# Nanobody substitutions against a Pontimonas death-on-curing toxin

The target was a type II toxin-antitoxin system death-on-curing family toxin from Pontimonas sp.

Target sequence: MTRFLDLEDALRQVKYLGFHVRDLGLLQGCLARPETTLFGEEAYSTLSHKAAALLHSVATSHPLIDGNKRTAWALLVTFLAMNDREVITSADEGLEFVLAVATNTLELDEIAQWLSDRLEVSPLH

Starting nanobody, numbered sequentially along the chain: DVQLVESGGGLVQAGGSLRVSCAASGRTKSIEQMGWFRQAPGKEREFVAAIFVENGATYYADSVKGRFTISRDSAKNTVYLQMNSLKPEDTAVYYCAAELVPPFGETTPFINEVYWGQGTQVTVSS

All structures and binding effects described here were computed, not measured.

## CDR1, CDR2 and the target loop

Once Gly35Arg/Tyr59Glu was introduced, the predicted interaction was undermined relative to the starting nanobody, the first template. In CDR2, Tyr59 had lain against target Leu38, Ala43 and Tyr44, hydrogen bonding to the last, while Gly35 in CDR1 had grazed target Phe39. The mutant could not be placed reliably, perhaps because both substitutions brought charge to largely nonpolar contacts.

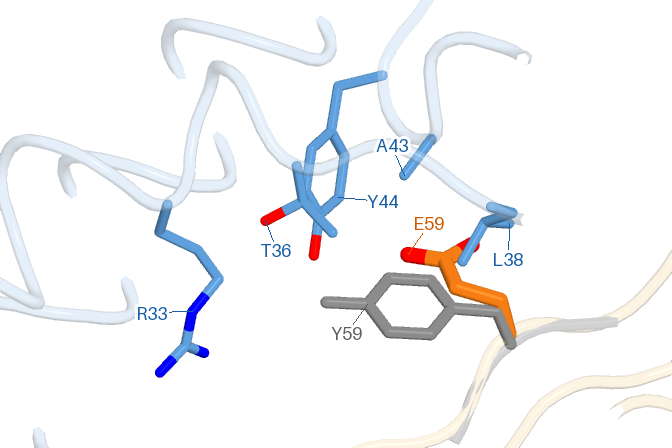
Tyr59Glu overlaid on the template pose near target Leu38, Ala43 and Tyr44, with the old side chain gray, the new one orange and target residues blue. The close-ups each come from a single predicted structure, whose polar contacts are dashed; only those that persist from model to model count as bonds in the text.

## The pocket around target Phe39

With Gly35Arg/Ala97Met/Glu99Val/Val114Gln, the modelled association seemed to deteriorate. Ala97, Glu99 and Val114 of CDR3 had all enclosed target Phe39, and no dependable pose survived. Arginine and methionine may have filled space that the ring needed.

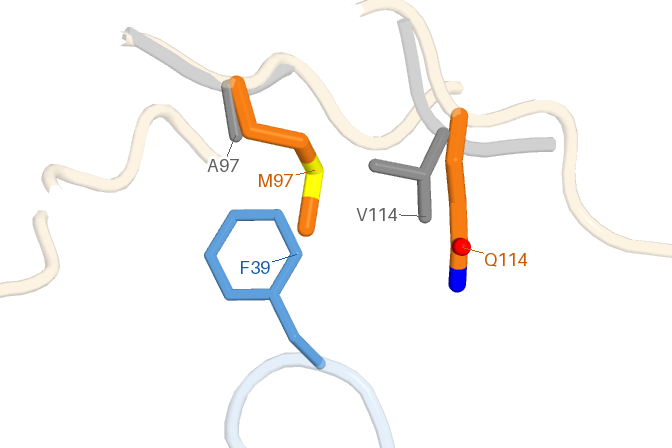
Val114Gln and Ala97Met overlaid on the template pose beside target Phe39.

The Ala97Phe/Val114Trp mutant was predicted to bind less tightly than the template. Aromatic rings can stack favorably, but these replaced two compact side chains already touching target Phe39. The binding mode became uncertain, plausibly through crowding.

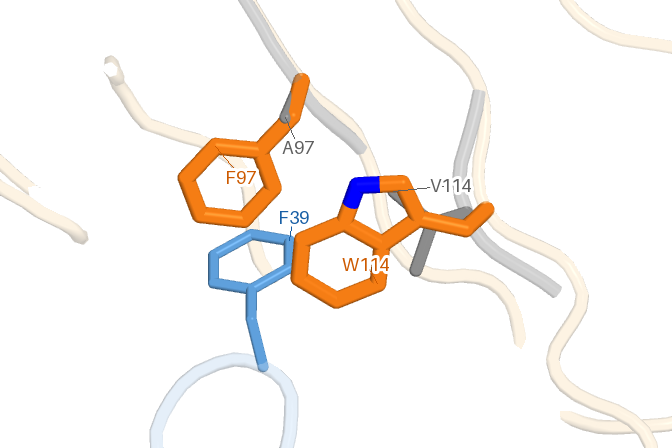
Val114Trp and Ala97Phe overlaid on the template pose around target Phe39.

For Ala98His/Glu99Asp, the binding outlook was likely negative. Ala98 had only brushed target Phe39, whereas Glu99 had rested against it. Aspartate offers one less methylene for covering a ring and histidine adds bulk, so either might explain why no clear pose emerged.

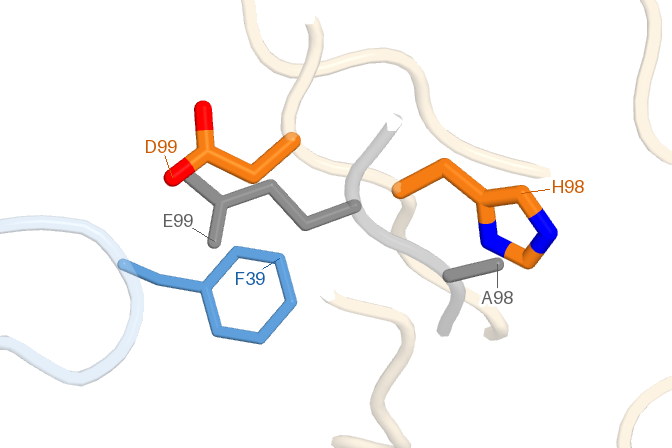
Glu99Asp and Ala98His beside target Phe39.

Once Gly35Asp/Ala97Pro was made, the computed interaction weakened, and the complex was poorly defined. Both original residues had bordered target Phe39. Aspartate may have been costly to bury there, and proline, lacking a backbone amide hydrogen, could have disturbed the strand entering CDR3.

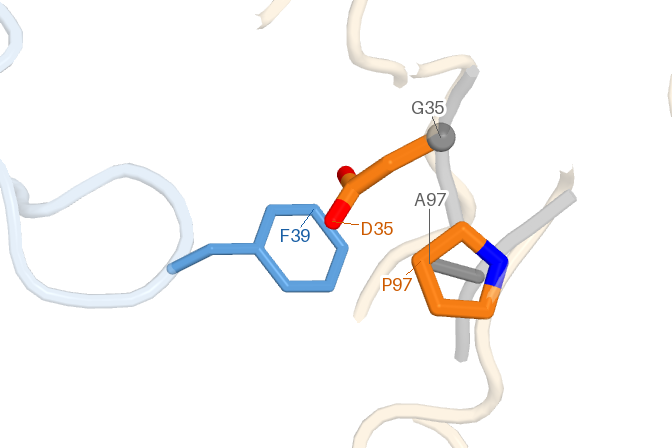
Gly35Asp and Ala97Pro overlaid on the template pose near target Phe39.

## The CDR2 aromatics and the neighboring loops

With Phe52Val/Tyr59Phe, predicted binding declined. Phe52 had covered target Thr36 and Leu38, and valine has much less reach. Phenylalanine at 59 also lacked the hydroxyl for bonding to target Tyr44. Without a trustworthy pose, the two effects could not be separated.

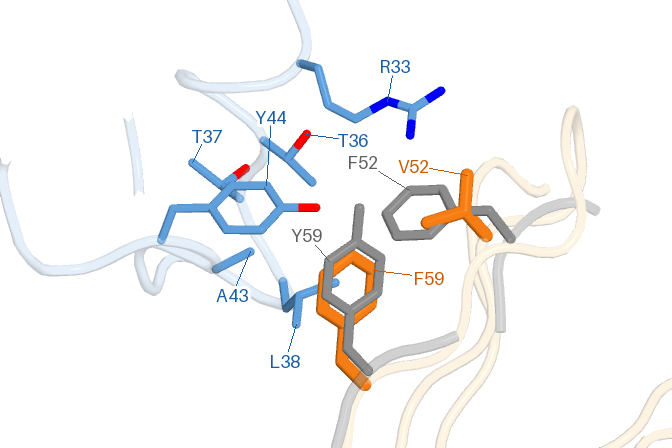
Tyr59Phe and Phe52Val near target Thr36, Leu38, Ala43 and Tyr44.

The Gln33Tyr/Phe52Asn/Tyr59Ile/Ala97Val mutant was expected to bind more weakly than the template. Gln33 in CDR1 had hydrogen bonded to the backbone of target Thr37 and leaned on target Phe39. Replacing it, removing both CDR2 rings and enlarging Ala97 altered much of the interface at once, and no convincing pose remained.

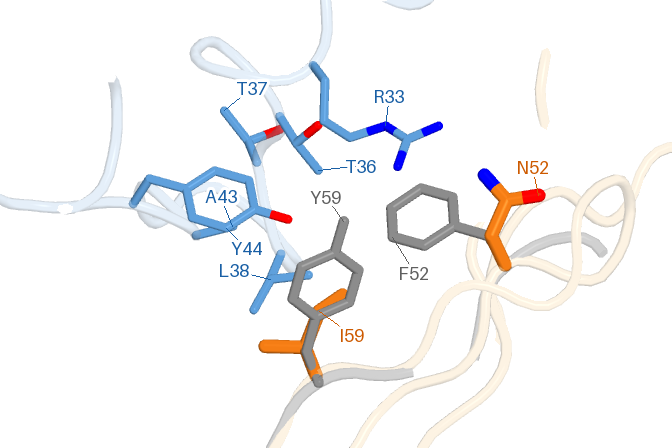
Tyr59Ile and Phe52Asn overlaid on the template pose near target Thr36, Leu38 and Tyr44.

For Ser30Leu/Val101Ala/Asn112Tyr/Val114Ile, the predicted effect on binding was about neutral, and the template was retained. Binder positions 30, 101 and 112 made no persistent target contact before or after. Ile114 met target Phe39 as valine had, suggesting room for a slightly larger branched side chain.

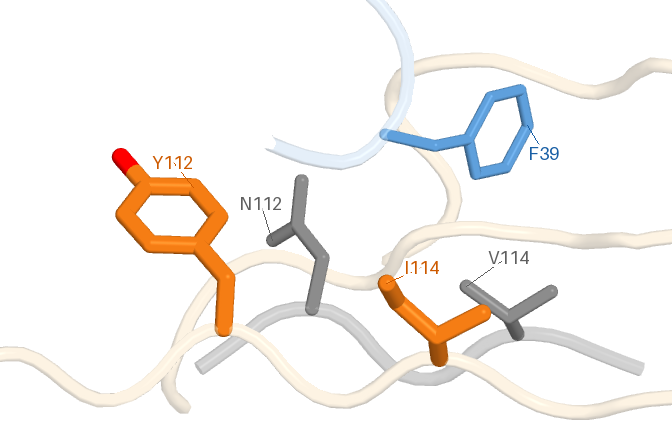
Val114Ile and Asn112Tyr, shown with target Phe39.

Once Phe52Ile/Asn55Pro/Tyr59Phe/Val114Ser was introduced, the modelled interaction suffered and its geometry became unreliable. Smaller side chains at 52 and 114 may have covered target Leu38 and Phe39 less well. Asn55 had no lasting target contact, but proline there could have reshaped CDR2.

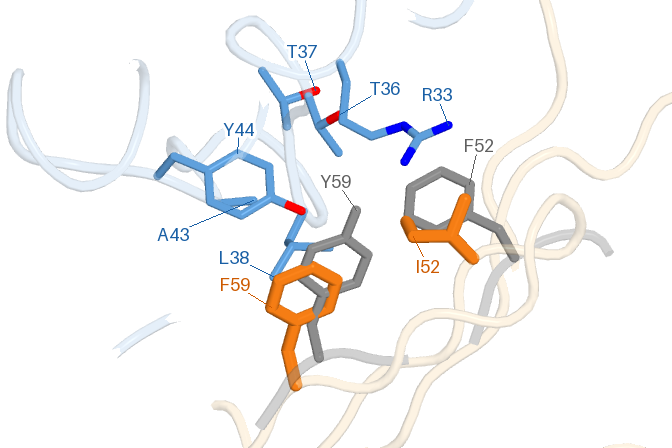
Tyr59Phe and Phe52Ile near target Thr36, Leu38, Ala43 and Tyr44.

With Glu32Asn/Tyr59Phe, the predicted association improved, and this mutant became the template. Phe59 gave up the hydrogen bond to target Tyr44 but still lay against Leu38, Ala43 and Tyr44, and now reached target Thr36 too. The hydroxyl therefore seemed dispensable here. Binder residue 32 had no stable contact in either form, although removing its charge may have contributed.

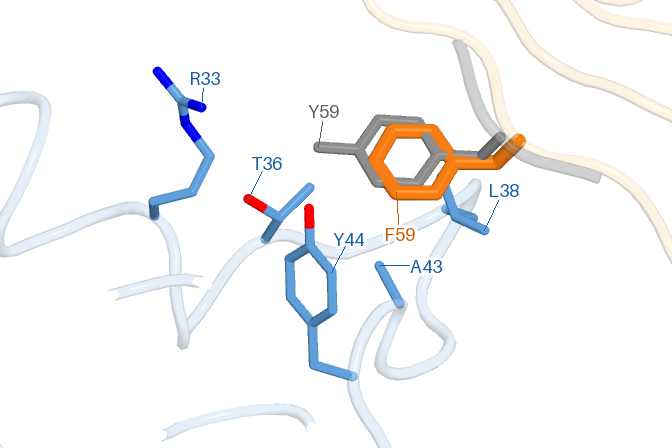
Tyr59Phe among target Thr36, Leu38, Ala43 and Tyr44.

The Ala57Asp/Phe59Tyr mutant was predicted to bind more tightly still and was carried forward, with Asn32 retained. The restored tyrosine recovered its hydrogen bond to target Tyr44 while keeping the Thr36 contact. Ala57 had not engaged the target, whereas Asp57 just reached target Arg33, on a helix. Opposite charges might have helped, but no salt bridge was seen, and neither substitution could be credited alone.

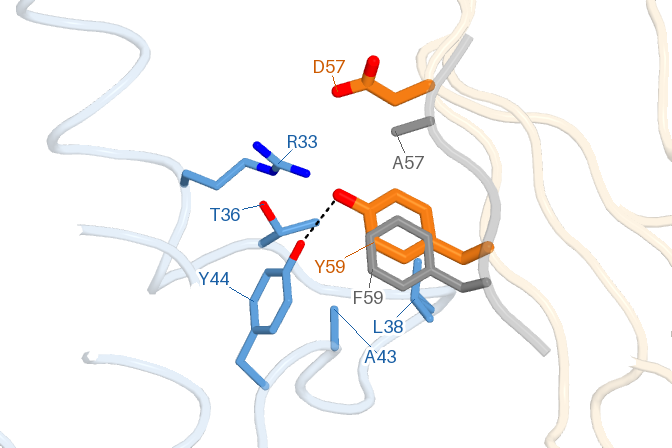
Phe59Tyr and Ala57Asp near target Arg33, Thr36 and Tyr44.

## The rim of the pocket and the outer loops

For Gln33Thr/Ala50Glu/Ala98Leu/Glu99Gln, the binding outlook was strongly negative, with no credible pose. Threonine was probably too short to reproduce the Gln33 bond to the target Thr37 backbone. Ala50 in CDR2 had skimmed target Leu38 and Phe39, an unpromising place for a carboxylate, and the two CDR3 substitutions also bordered that ring.

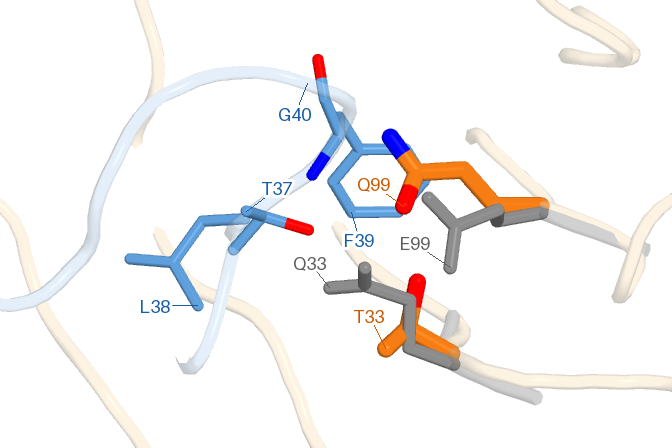
Glu99Gln and Gln33Thr overlaid on the template pose beside target Thr37, Leu38 and Phe39.

Once Glu54Lys/Gly105Pro/Phe110Lys/Val114Thr was made, the predicted interaction strengthened, giving a new template. Threonine, close to valine in shape, preserved the contact with target Phe39. Position 54 in CDR2 and positions 105 and 110 in CDR3 made no sustained target contact before or after. The contacts thus did not explain the gain; added positive charge or a stiffer CDR3 were possibilities.

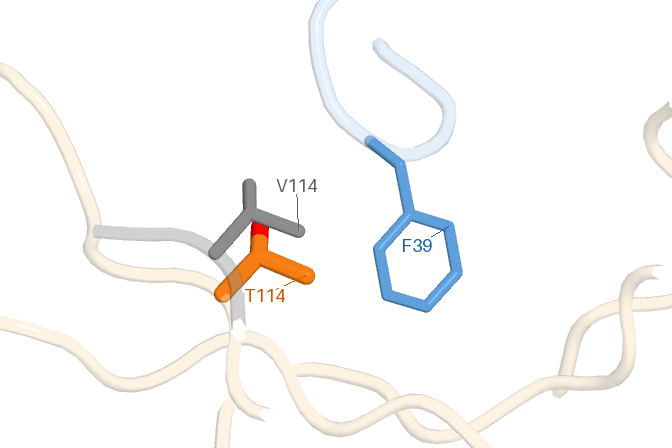
Val114Thr against target Phe39.

With Gln33Gly/Tyr59Phe, the modelled association seemed to worsen. Gly33 lost the bond to the target Thr37 backbone and only grazed target Leu38 and Phe39. The binder shifted: Phe59 kept target Leu38 and Ala43 but exchanged Thr36 and Tyr44 for Glu41 and Glu42, and framework Phe47 moved from target Leu38 to Glu41.

Binder Ala50 settled against target Phe39, Asp57 hydrogen bonded to target Tyr44, and framework Asp62 escaped the like charge of target Asp109, yet these changes did not compensate. Since Phe59 had been accommodated earlier, losing Gln33 was the likelier cause, though this was not isolated.

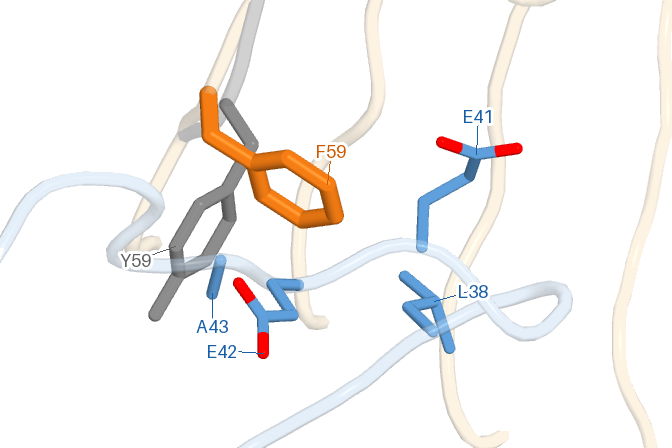
Tyr59Phe, with the old binder overlaid on the new pose, near target Leu38, Glu41, Glu42 and Ala43.

The Met34Arg/Phe52Ile mutant was expected to bind about as tightly as the template, which was kept. Residue 34 in CDR1 stayed at the fringe of target Phe39. Ile52 lost target Thr36 and scarcely reached Leu38, so the ring at 52 appeared less essential in this background than its contacts had suggested.

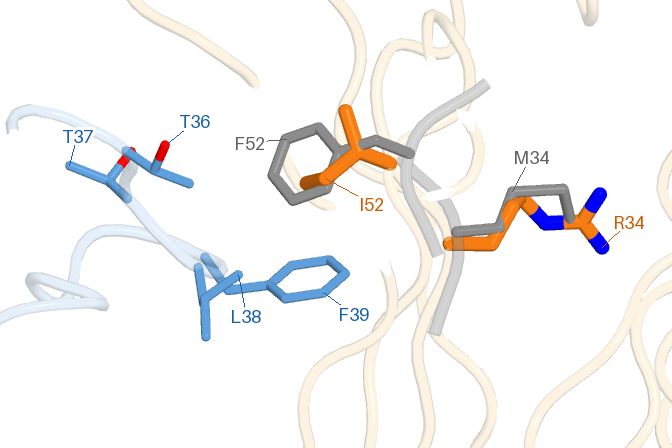
Phe52Ile and Met34Arg near target Thr36, Leu38 and Phe39.

For Met34Glu/Ala97Phe, predicted binding fell sharply, and the mutant could not be positioned with confidence. Phenylalanine may again have competed for the space that Ala97 left for target Phe39. Met34 had made only marginal contact with that ring, but this position usually faces the nanobody core, where glutamate could also be disruptive.

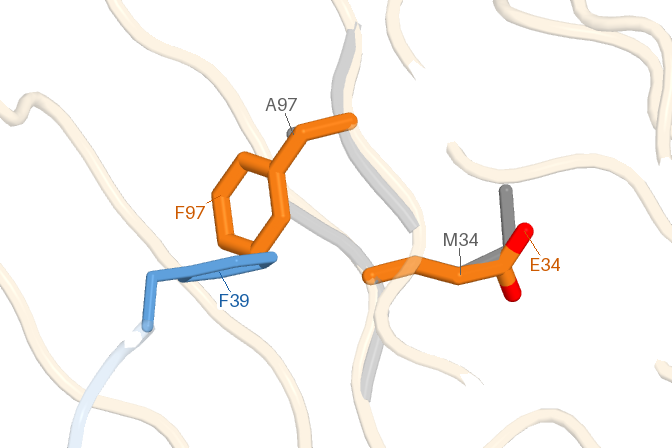
Ala97Phe and Met34Glu overlaid on the template pose near target Phe39.

Once Ala50Arg/Tyr59Gln/Ala97Val/Ala98Pro was introduced, the computed interaction was severely undermined, leaving no well-defined pose. Glutamine removed the ring that had spanned target Thr36, Leu38, Ala43 and Tyr44. The three alanines had bordered target Phe39, and their replacements probably crowded it or distorted the binder backbone.

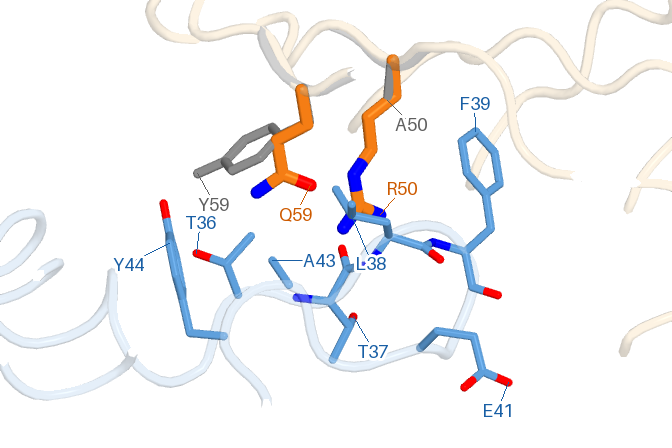
Tyr59Gln and Ala50Arg overlaid on the template pose near target Leu38, Phe39, Ala43 and Tyr44.

## The interface as a whole

The best design carried Glu32Asn/Glu54Lys/Ala57Asp/Gly105Pro/Phe110Lys/Val114Thr, with tyrosine restored at 59. It was predicted to bind far better than the starting nanobody, although its modelled interface was only moderately certain.

Final sequence: DVQLVESGGGLVQAGGSLRVSCAASGRTKSINQMGWFRQAPGKEREFVAAIFVKNGDTYYADSVKGRFTISRDSAKNTVYLQMNSLKPEDTAVYYCAAELVPPFPETTPKINETYWGQGTQVTVSS

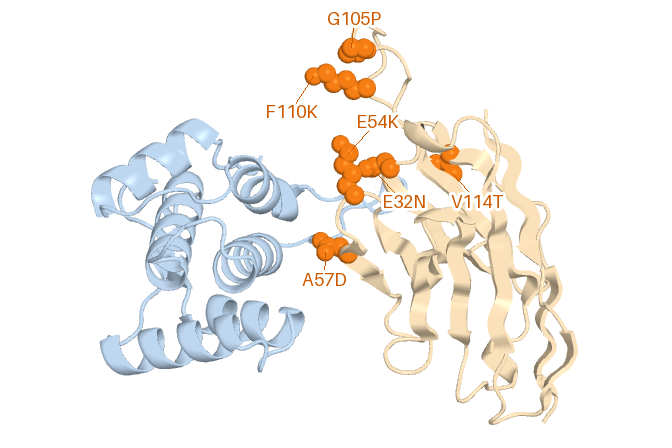
The final complex, with the target pale blue, the binder pale orange and side chains that differ from the start as orange spheres.

The predictions favored preserving a close fit around the target loop from Thr36 to Tyr44. Target Phe39 was held by binder Gln33, framework Phe37, Ala97, Glu99 and residue 114, where the branched side chains of valine, isoleucine and threonine all fitted. Gln33 also supplied the bond to the target Thr37 backbone. Target Leu38 was met by binder Phe47, Phe52 and Tyr59. An aromatic ring was favored at 59, with both tyrosine and phenylalanine appearing in improved mutants, while 52 tolerated isoleucine in one background.

The models argued against bulk, charge or proline in place of the binder's small Gly35, Ala50, Ala97 and Ala98, and against replacing Gln33 or Glu99, though these substitutions always came in combination. Most retained changes lay outside the main contacts, so their individual value remained uncertain. An early salt bridge from binder Lys65 to target Asp109 was absent from the final interface, while binder Asp62 still sat near that same acidic residue, a possible repulsion that no substitution addressed directly.